User: A tyrosine on a helix is the only aromatic residue in this site on a LuxR family transcriptional regulator from an Enterorhabdus bacterium. What makes a nanobody suit it?

The target, possibly one domain of the protein: MLGEIGSQAEAGASTAGSADQLRLQCEAIANTYLLSKREAEVMFFLARGFKSSYVQEKLYVSEGTAKTHIRHIYRKLDVHSQQQLMRLVGTVEL

The starting nanobody: EVQLVESGGGLVQAGGSLRLSCVASGILVNLARMAWYRQPPGNERDWVATIWLRTLEYADSVKGRFTVSRDNAKNTLYLQMNSLEPEDTATYYCWDRVRRIWGQGTLVTVSS

Here is the predicted structure of the unmutated complex.
């Protein structure tokens, strides 16, 4: 059971485990800094390297709305770039 | 919800040392914007120290004597107080800046 789960889960868990860990890291940040539900969703896209245009497409929001969410996220987290955001997320110990 | 619980206060002679703990729940101390404050008897709460990520700041009155640290595995913030003076007598509180939540406080009494 563990061997079989480990084999499939290891390949999927490596990919899914990284995504699961990143999601949990982002949730911890959102809780710590009181991001809104929408801001948390946007932040999770940003943490995965997606840009404003992808956020606009996936969340069905205008460029202005997306940029406003991103600006608020950056202010709440005291970061000034997506690179800084990704570094912050990477420091979260679960 | 976030809860903060301070401990480690007590009676200590001048020149002594004491280590306070603040156990947090509902928030990660390694991410939170946290601070230590103290309230001397009959006075307002005074800022002691701030910790946020890798940034540490101290009030002038405690620099060189007090050190803030964290134990992430225990989700605990510490205040190491050395070379204590009677003027350090106060109830010590940890504080979460974002939620503006205080712990219950722990009393430190420094006798001369």
């Amino acid at each position: 059971m563990l061997g079989e789960i480990g084999s499939q889960a290891e390949a999927g868990a490596s990919t899914a485990g990284s995504a699961d860990q990143l999601r949990l890291q982002c949730e911890a940040i959102a809780n710590t800094y009181l991001l809104s539900k929408r801001e948390a969703e946007v932040m999770f896209f940003l943490a995965r390297g997606f840009k404003s245009s992808y956020v606009q497409e996936k969340l069905y929001v205008s460029e202005g709305t997306a940029k406003t969410h991103i600006r608020h996220i950056y202010r709440k987290l005291d970061v000034h770039s997506q690179q800084q955001l990704m570094r912050l997320v990477g420091t979260v110990e679960l | 919800e976030v809860q903060l619980v301070e401990s480690g206060g007590g009676l200590v002679q001048a020149g002594g040392s004491l280590r306070l703990s603040c156990v947090a729940s509902g928030i990660l101390v390694n991410l939170a914007r946290m601070a230590w404050y103290r309230q001397p008897p009959g006075n307002e709460r005074d800022w002691v120290a701030t910790i946020w990520l890798r940034t540490l700041e101290y009030a002038d009155s405690v620099k060189g004597r007090f050190t803030v640290s964290r134990d992430n595995a225990k989700n605990t913030l510490y205040l190491q107080m050395n070379s204590l003076e009677p003027e350090d007598t106060a109830t010590y509180y940890c504080w979460d800046r974002v939620r503006r939540i205080w712990g219950q406080g722990t009393l430190v009494t420094v006798s001369s």

Advisor: Each round compares a variant with the template, the best design so far. Structures and binding changes alike come from a model's assessment of each interface, not from measurement. Numbering runs sequentially along each chain, without an antibody scheme.

User: The first round combines L31F in CDR1, L53W in CDR2 and R99A in CDR3. What happens?

Advisor: Together they are predicted to be harmful. Neither the starting design nor this variant docks convincingly, so contacts cannot explain the drop, and no single edit can be blamed.

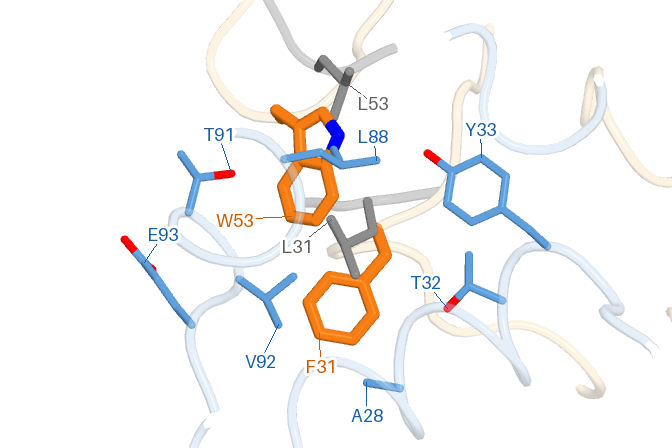
L31F and L53W near target T32, Y33 and V92, with old side chains gray, new ones orange and target residues blue. Only one of the repeated predictions is pictured each time, with dashes for its possible hydrogen bonds; the text counts only contacts that most of the models share.

User: What about L31I alone?

Advisor: L31I is predicted to be helpful and becomes the template. A credible pose appears, with binder I31 nestled against target I29, T32 and V92 and its backbone hydrogen-bonded to the target's tyrosine, Y33. Isoleucine is as greasy as leucine but branches closer to the backbone, which probably fits this largely nonpolar patch better.

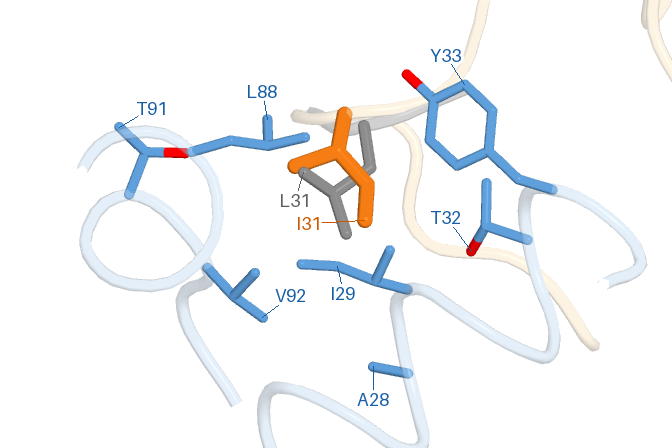
L31I with target I29, T32, Y33 and V92.

User: And R54K in CDR2?

Advisor: It is predicted to be harmless, with no real gain, so the template stays. Both side chains are positively charged, and neither keeps in touch with the target.

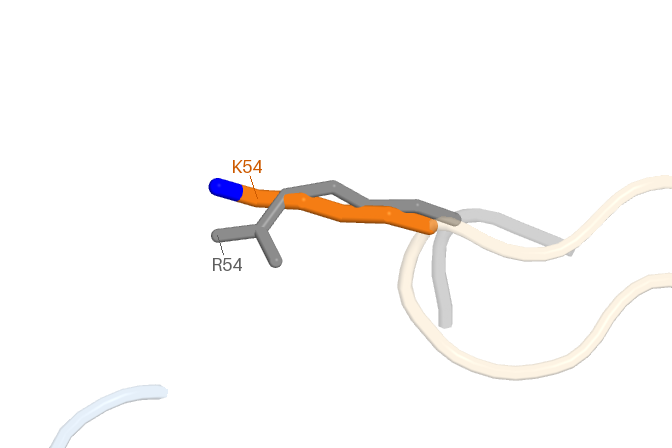
R54K, with no target residue close enough to draw.

User: How does R100K in CDR3 fare?

Advisor: The prediction is neutral, and the edit is not kept. Arginine makes no lasting contact here, and neither does lysine.

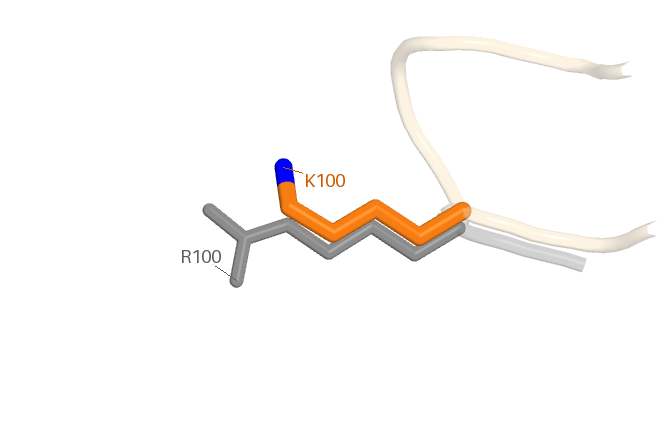
R100K, with no target residue in drawing range.

User: What does G26N do in CDR1?

Advisor: This edit is predicted to be harmful. Binder G26 hydrogen-bonds through its backbone to target N31, whereas the asparagine variant has no dependable pose. That one bond does not explain why.

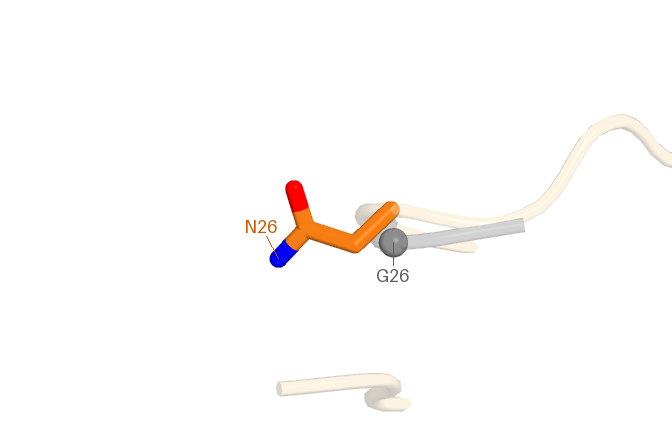
G26N laid onto the template's pose, with no target residue near enough to show.

User: And A32T, also in CDR1?

Advisor: It too is predicted to be harmful. Binder A32 only grazes target T32, and with threonine the docking becomes uncertain. A larger, branched, polar side chain may disturb the loop right beside binder I31.

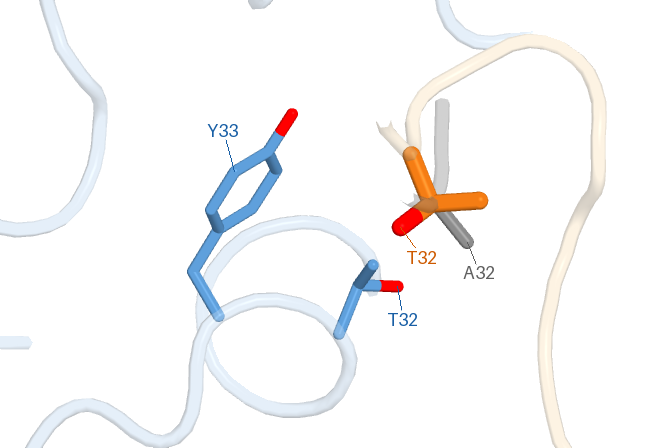
A32T beside target T32 and Y33.

User: What about G26L?

Advisor: Leucine is predicted to be harmless, though it is not adopted. The backbone bond to target N31 survives. This position evidently need not be glycine, so bulk alone is unlikely to account for the asparagine result.

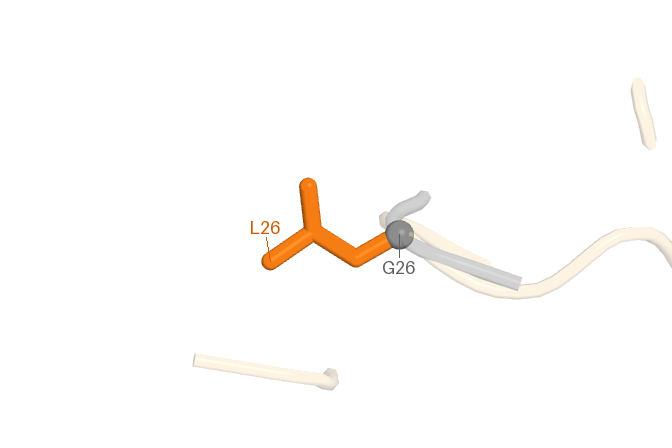
G26L, with no target residue close enough to include.

User: What comes of I31T?

Advisor: It is predicted to be very harmful. Binder I31 rests against target I29, T32 and V92 and bonds to Y33, but with threonine no reliable pose remains. Threonine keeps the early branch while being smaller and polar. Taken with leucine, this suggests the patch needs both isoleucine's shape and its hydrophobic surface.

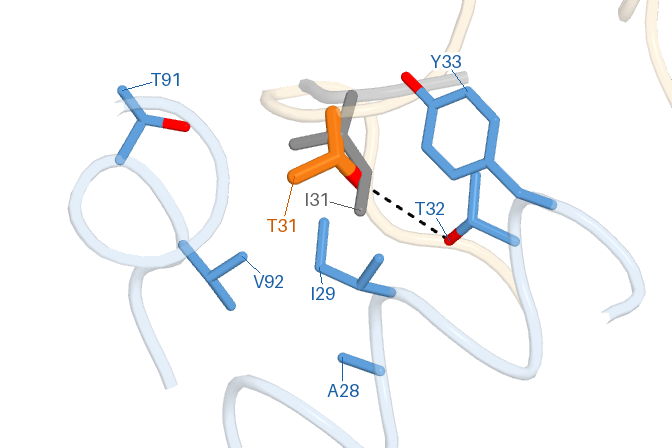
I31T among target I29, T32, Y33 and V92.

User: And V98F in CDR3?

Advisor: The model predicts a strongly harmful effect. Binder V98 lies against target Y33 and L34, and phenylalanine leaves the complex without a trustworthy arrangement. Both are hydrophobic, so the likely problem is a ring too large for the space.

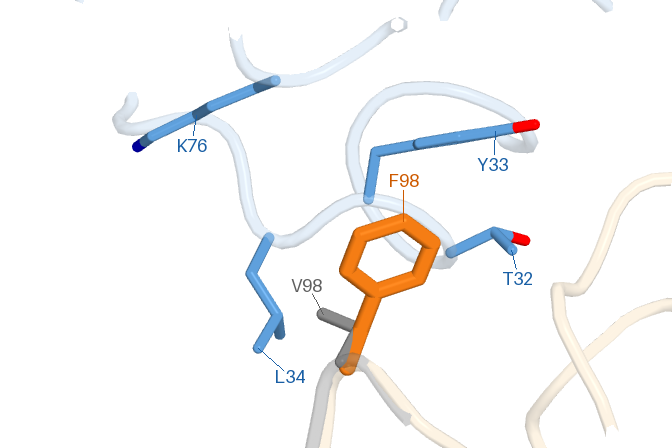
V98F near target Y33 and L34.

User: How about L28M in CDR1?

Advisor: L28M is predicted to be harmless, and the template is unchanged. Leucine brushes target A28, T32, V92 and E93, while flexible methionine settles against V92. Meanwhile, binder N30 loses its hydrogen bond to the target's T91 backbone, so gain and loss may cancel.

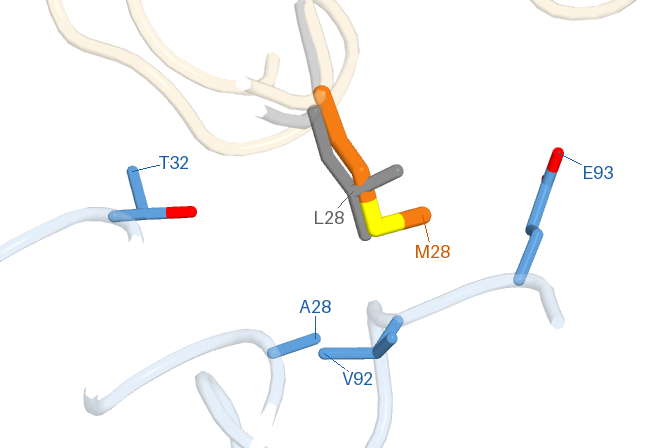
L28M with target A28, T32, V92 and E93.

User: What does N30Q do in the same loop?

Advisor: It is predicted to be very helpful and gives a new template. Asparagine bonds to the backbone of target T91. Glutamine, one carbon longer, bonds to the backbones of both T91 and E93 and leans against V92 and E93. The extra reach plausibly lets its amide engage the exposed backbone where the helix gives way to a loop.

Other contacts shift too. Binder L28 gains a backbone bond to target T32, binder I31 now presses against target Y33, and binder W52 meets target L77. Binder R33 loses its contact and salt bridge with target D78, so that charge pair seems dispensable.

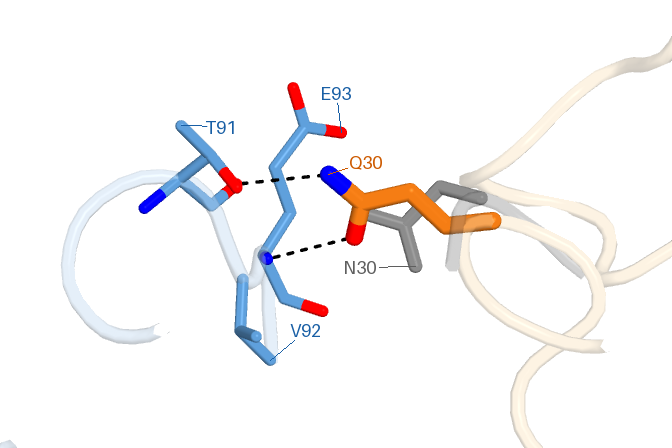
N30Q with target T91, V92 and E93.

User: And M34L in CDR1?

Advisor: The predicted effect is negligible, and methionine stays. Neither hydrophobic side chain consistently reaches the target.

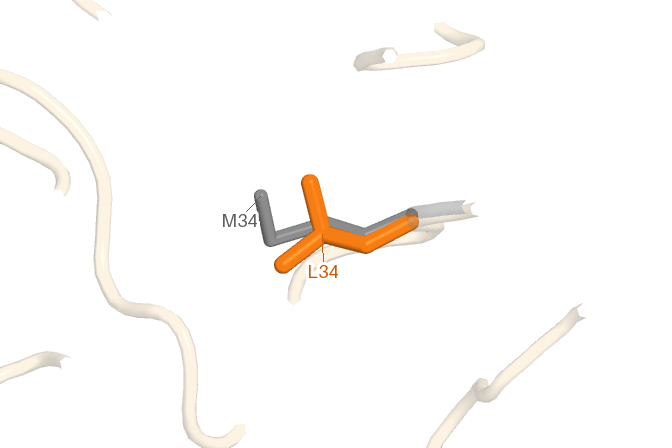
M34L, with no target residue nearby to draw.

User: What about R54K on this template?

Advisor: Again it is predicted to be harmless and is not retained. Position 54 still sits outside the interface with either residue.

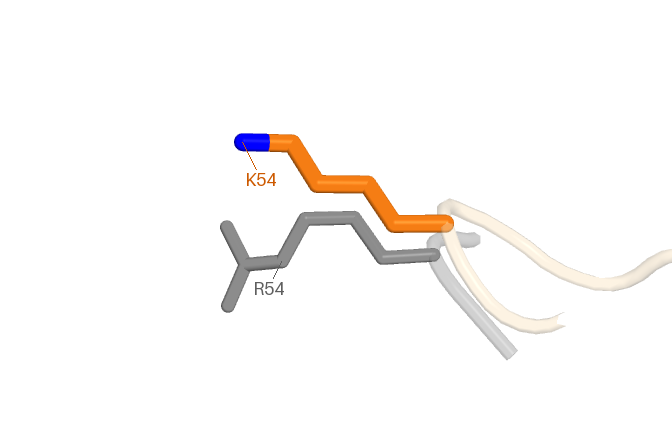
R54K, with no target residue within drawing distance.

User: What if R54K, R99F and R100K come together?

Advisor: The trio is predicted to be harmless, leaving the template in place. Binder R99 hydrogen-bonds to target N31, including its backbone, and lies against target L34. Phenylalanine keeps only the L34 contact, while positions 54 and 100 stay clear of the target. Binder G26 also loses its bond to target N31, and binder W52 parts from target L77. With so little predicted change, the N31 bonds appear optional.

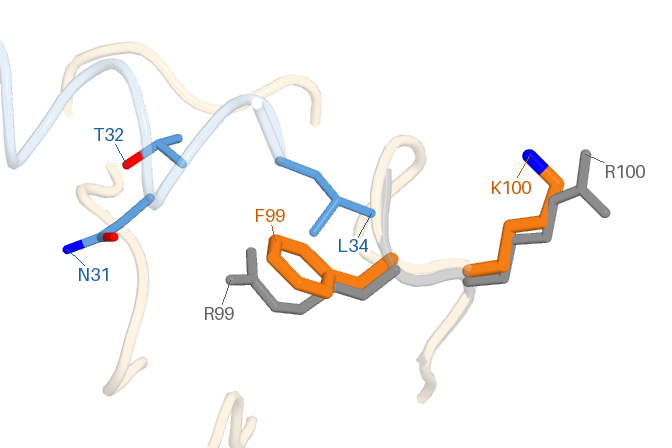
R99F and R100K, with target N31, T32 and L34.

User: And W52N in CDR2, combined with R54K and R99F?

Advisor: This set is predicted to be helpful, and all three edits enter the template. Binder W52 bonds to target Y33 and touches Y33, L77 and D78, whereas asparagine holds none of these contacts. Binder R33 now lies against target Y33, so removing the bulky indole may give it room. Binder F99 again keeps target L34, K54 stays uninvolved, and the bonds from binder positions 26 and 99 to target N31 disappear. The previous round points toward W52N as the difference, although that variant also carried R100K.

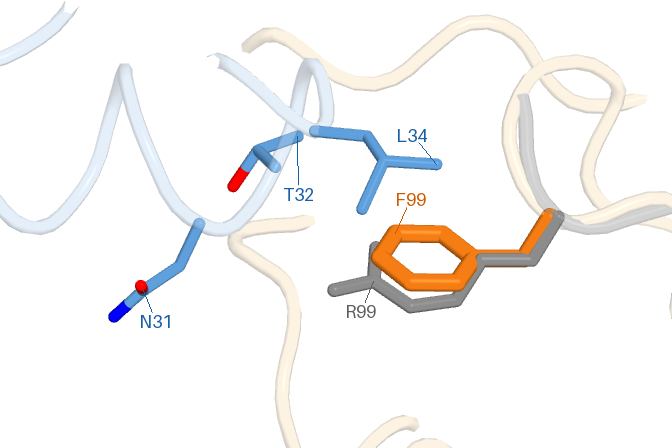
R99F with target N31, T32 and L34.

User: What does R100K do now?

Advisor: It is predicted to be harmless and is not carried forward, with neither residue engaging the target. This variant differs from the neutral R54K, R99F and R100K combination only by W52N, which supports crediting that edit, at least alongside these partners.

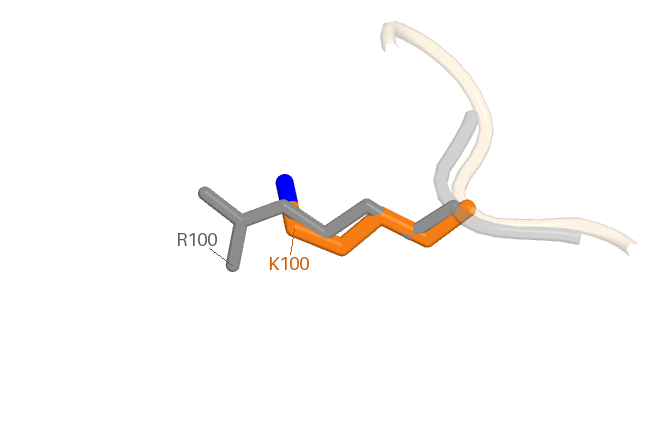
R100K, with no target residue close enough to appear.

User: And L28R?

Advisor: Arginine here is predicted to be very harmful. It keeps leucine's backbone bond to target T32, adds contact with target A28 and bonds to the target's E93 backbone, but binder V98 loses touch with target L34. Since methionine is tolerated on an earlier template, a long, charged side chain may shift the binder at the expense of its hydrophobic fit. Extra local contacts need not mean a better design.

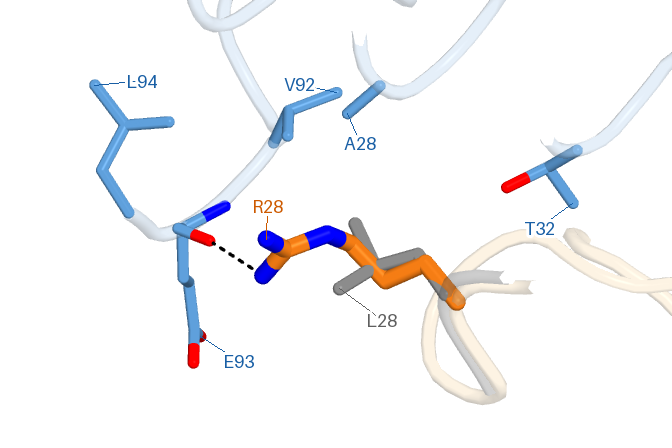
L28R near target A28, T32, V92 and E93.

User: Which design comes out best, and what does this target want?

Advisor: The best carries N30Q, L31I, W52N, R54K and R99F. It is predicted to be far better than the start, though confidence in its interface is only moderate.

Its sequence: EVQLVESGGGLVQAGGSLRLSCVASGILVQIARMAWYRQPPGNERDWVATINLKTLEYADSVKGRFTVSRDNAKNTLYLQMNSLEPEDTATYYCWDRVFRIWGQGTLVTVSS

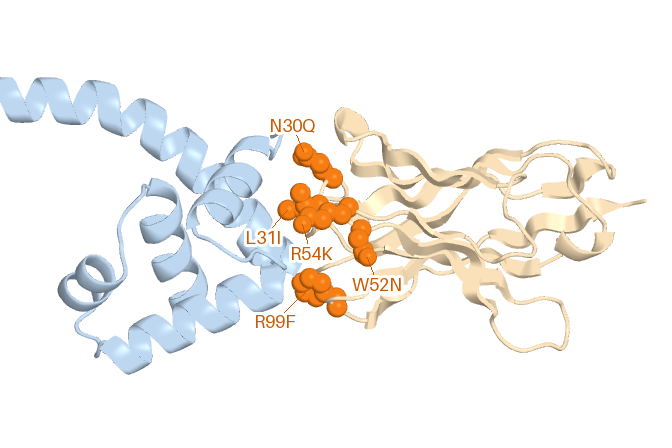
The whole final complex, with the target pale blue, the binder pale orange and side chains that differ from the start as orange spheres.

The predictions favor an interface carried by CDR1 and CDR3 around target Y33. Binder position 31 wants isoleucine, filling the patch of target I29, T32, Y33 and V92. Position 30 wants glutamine, long enough to reach the backbone of target T91 and E93. Binder I27 and the L28 backbone hold target T32, while binder R33 rests on target Y33 and bonds to the target's K76 backbone.

In CDR3, the predictions favor compact valine at 98 against target Y33 and L34, and accept phenylalanine or arginine at 99 beside L34. At binder position 52, asparagine appears preferable to tryptophan in the combination tried. Conservative swaps at binder positions 34, 54 and 100 matter little. The binder residues to avoid are asparagine at 26, arginine at 28, threonine at 31 or 32, and phenylalanine at 98.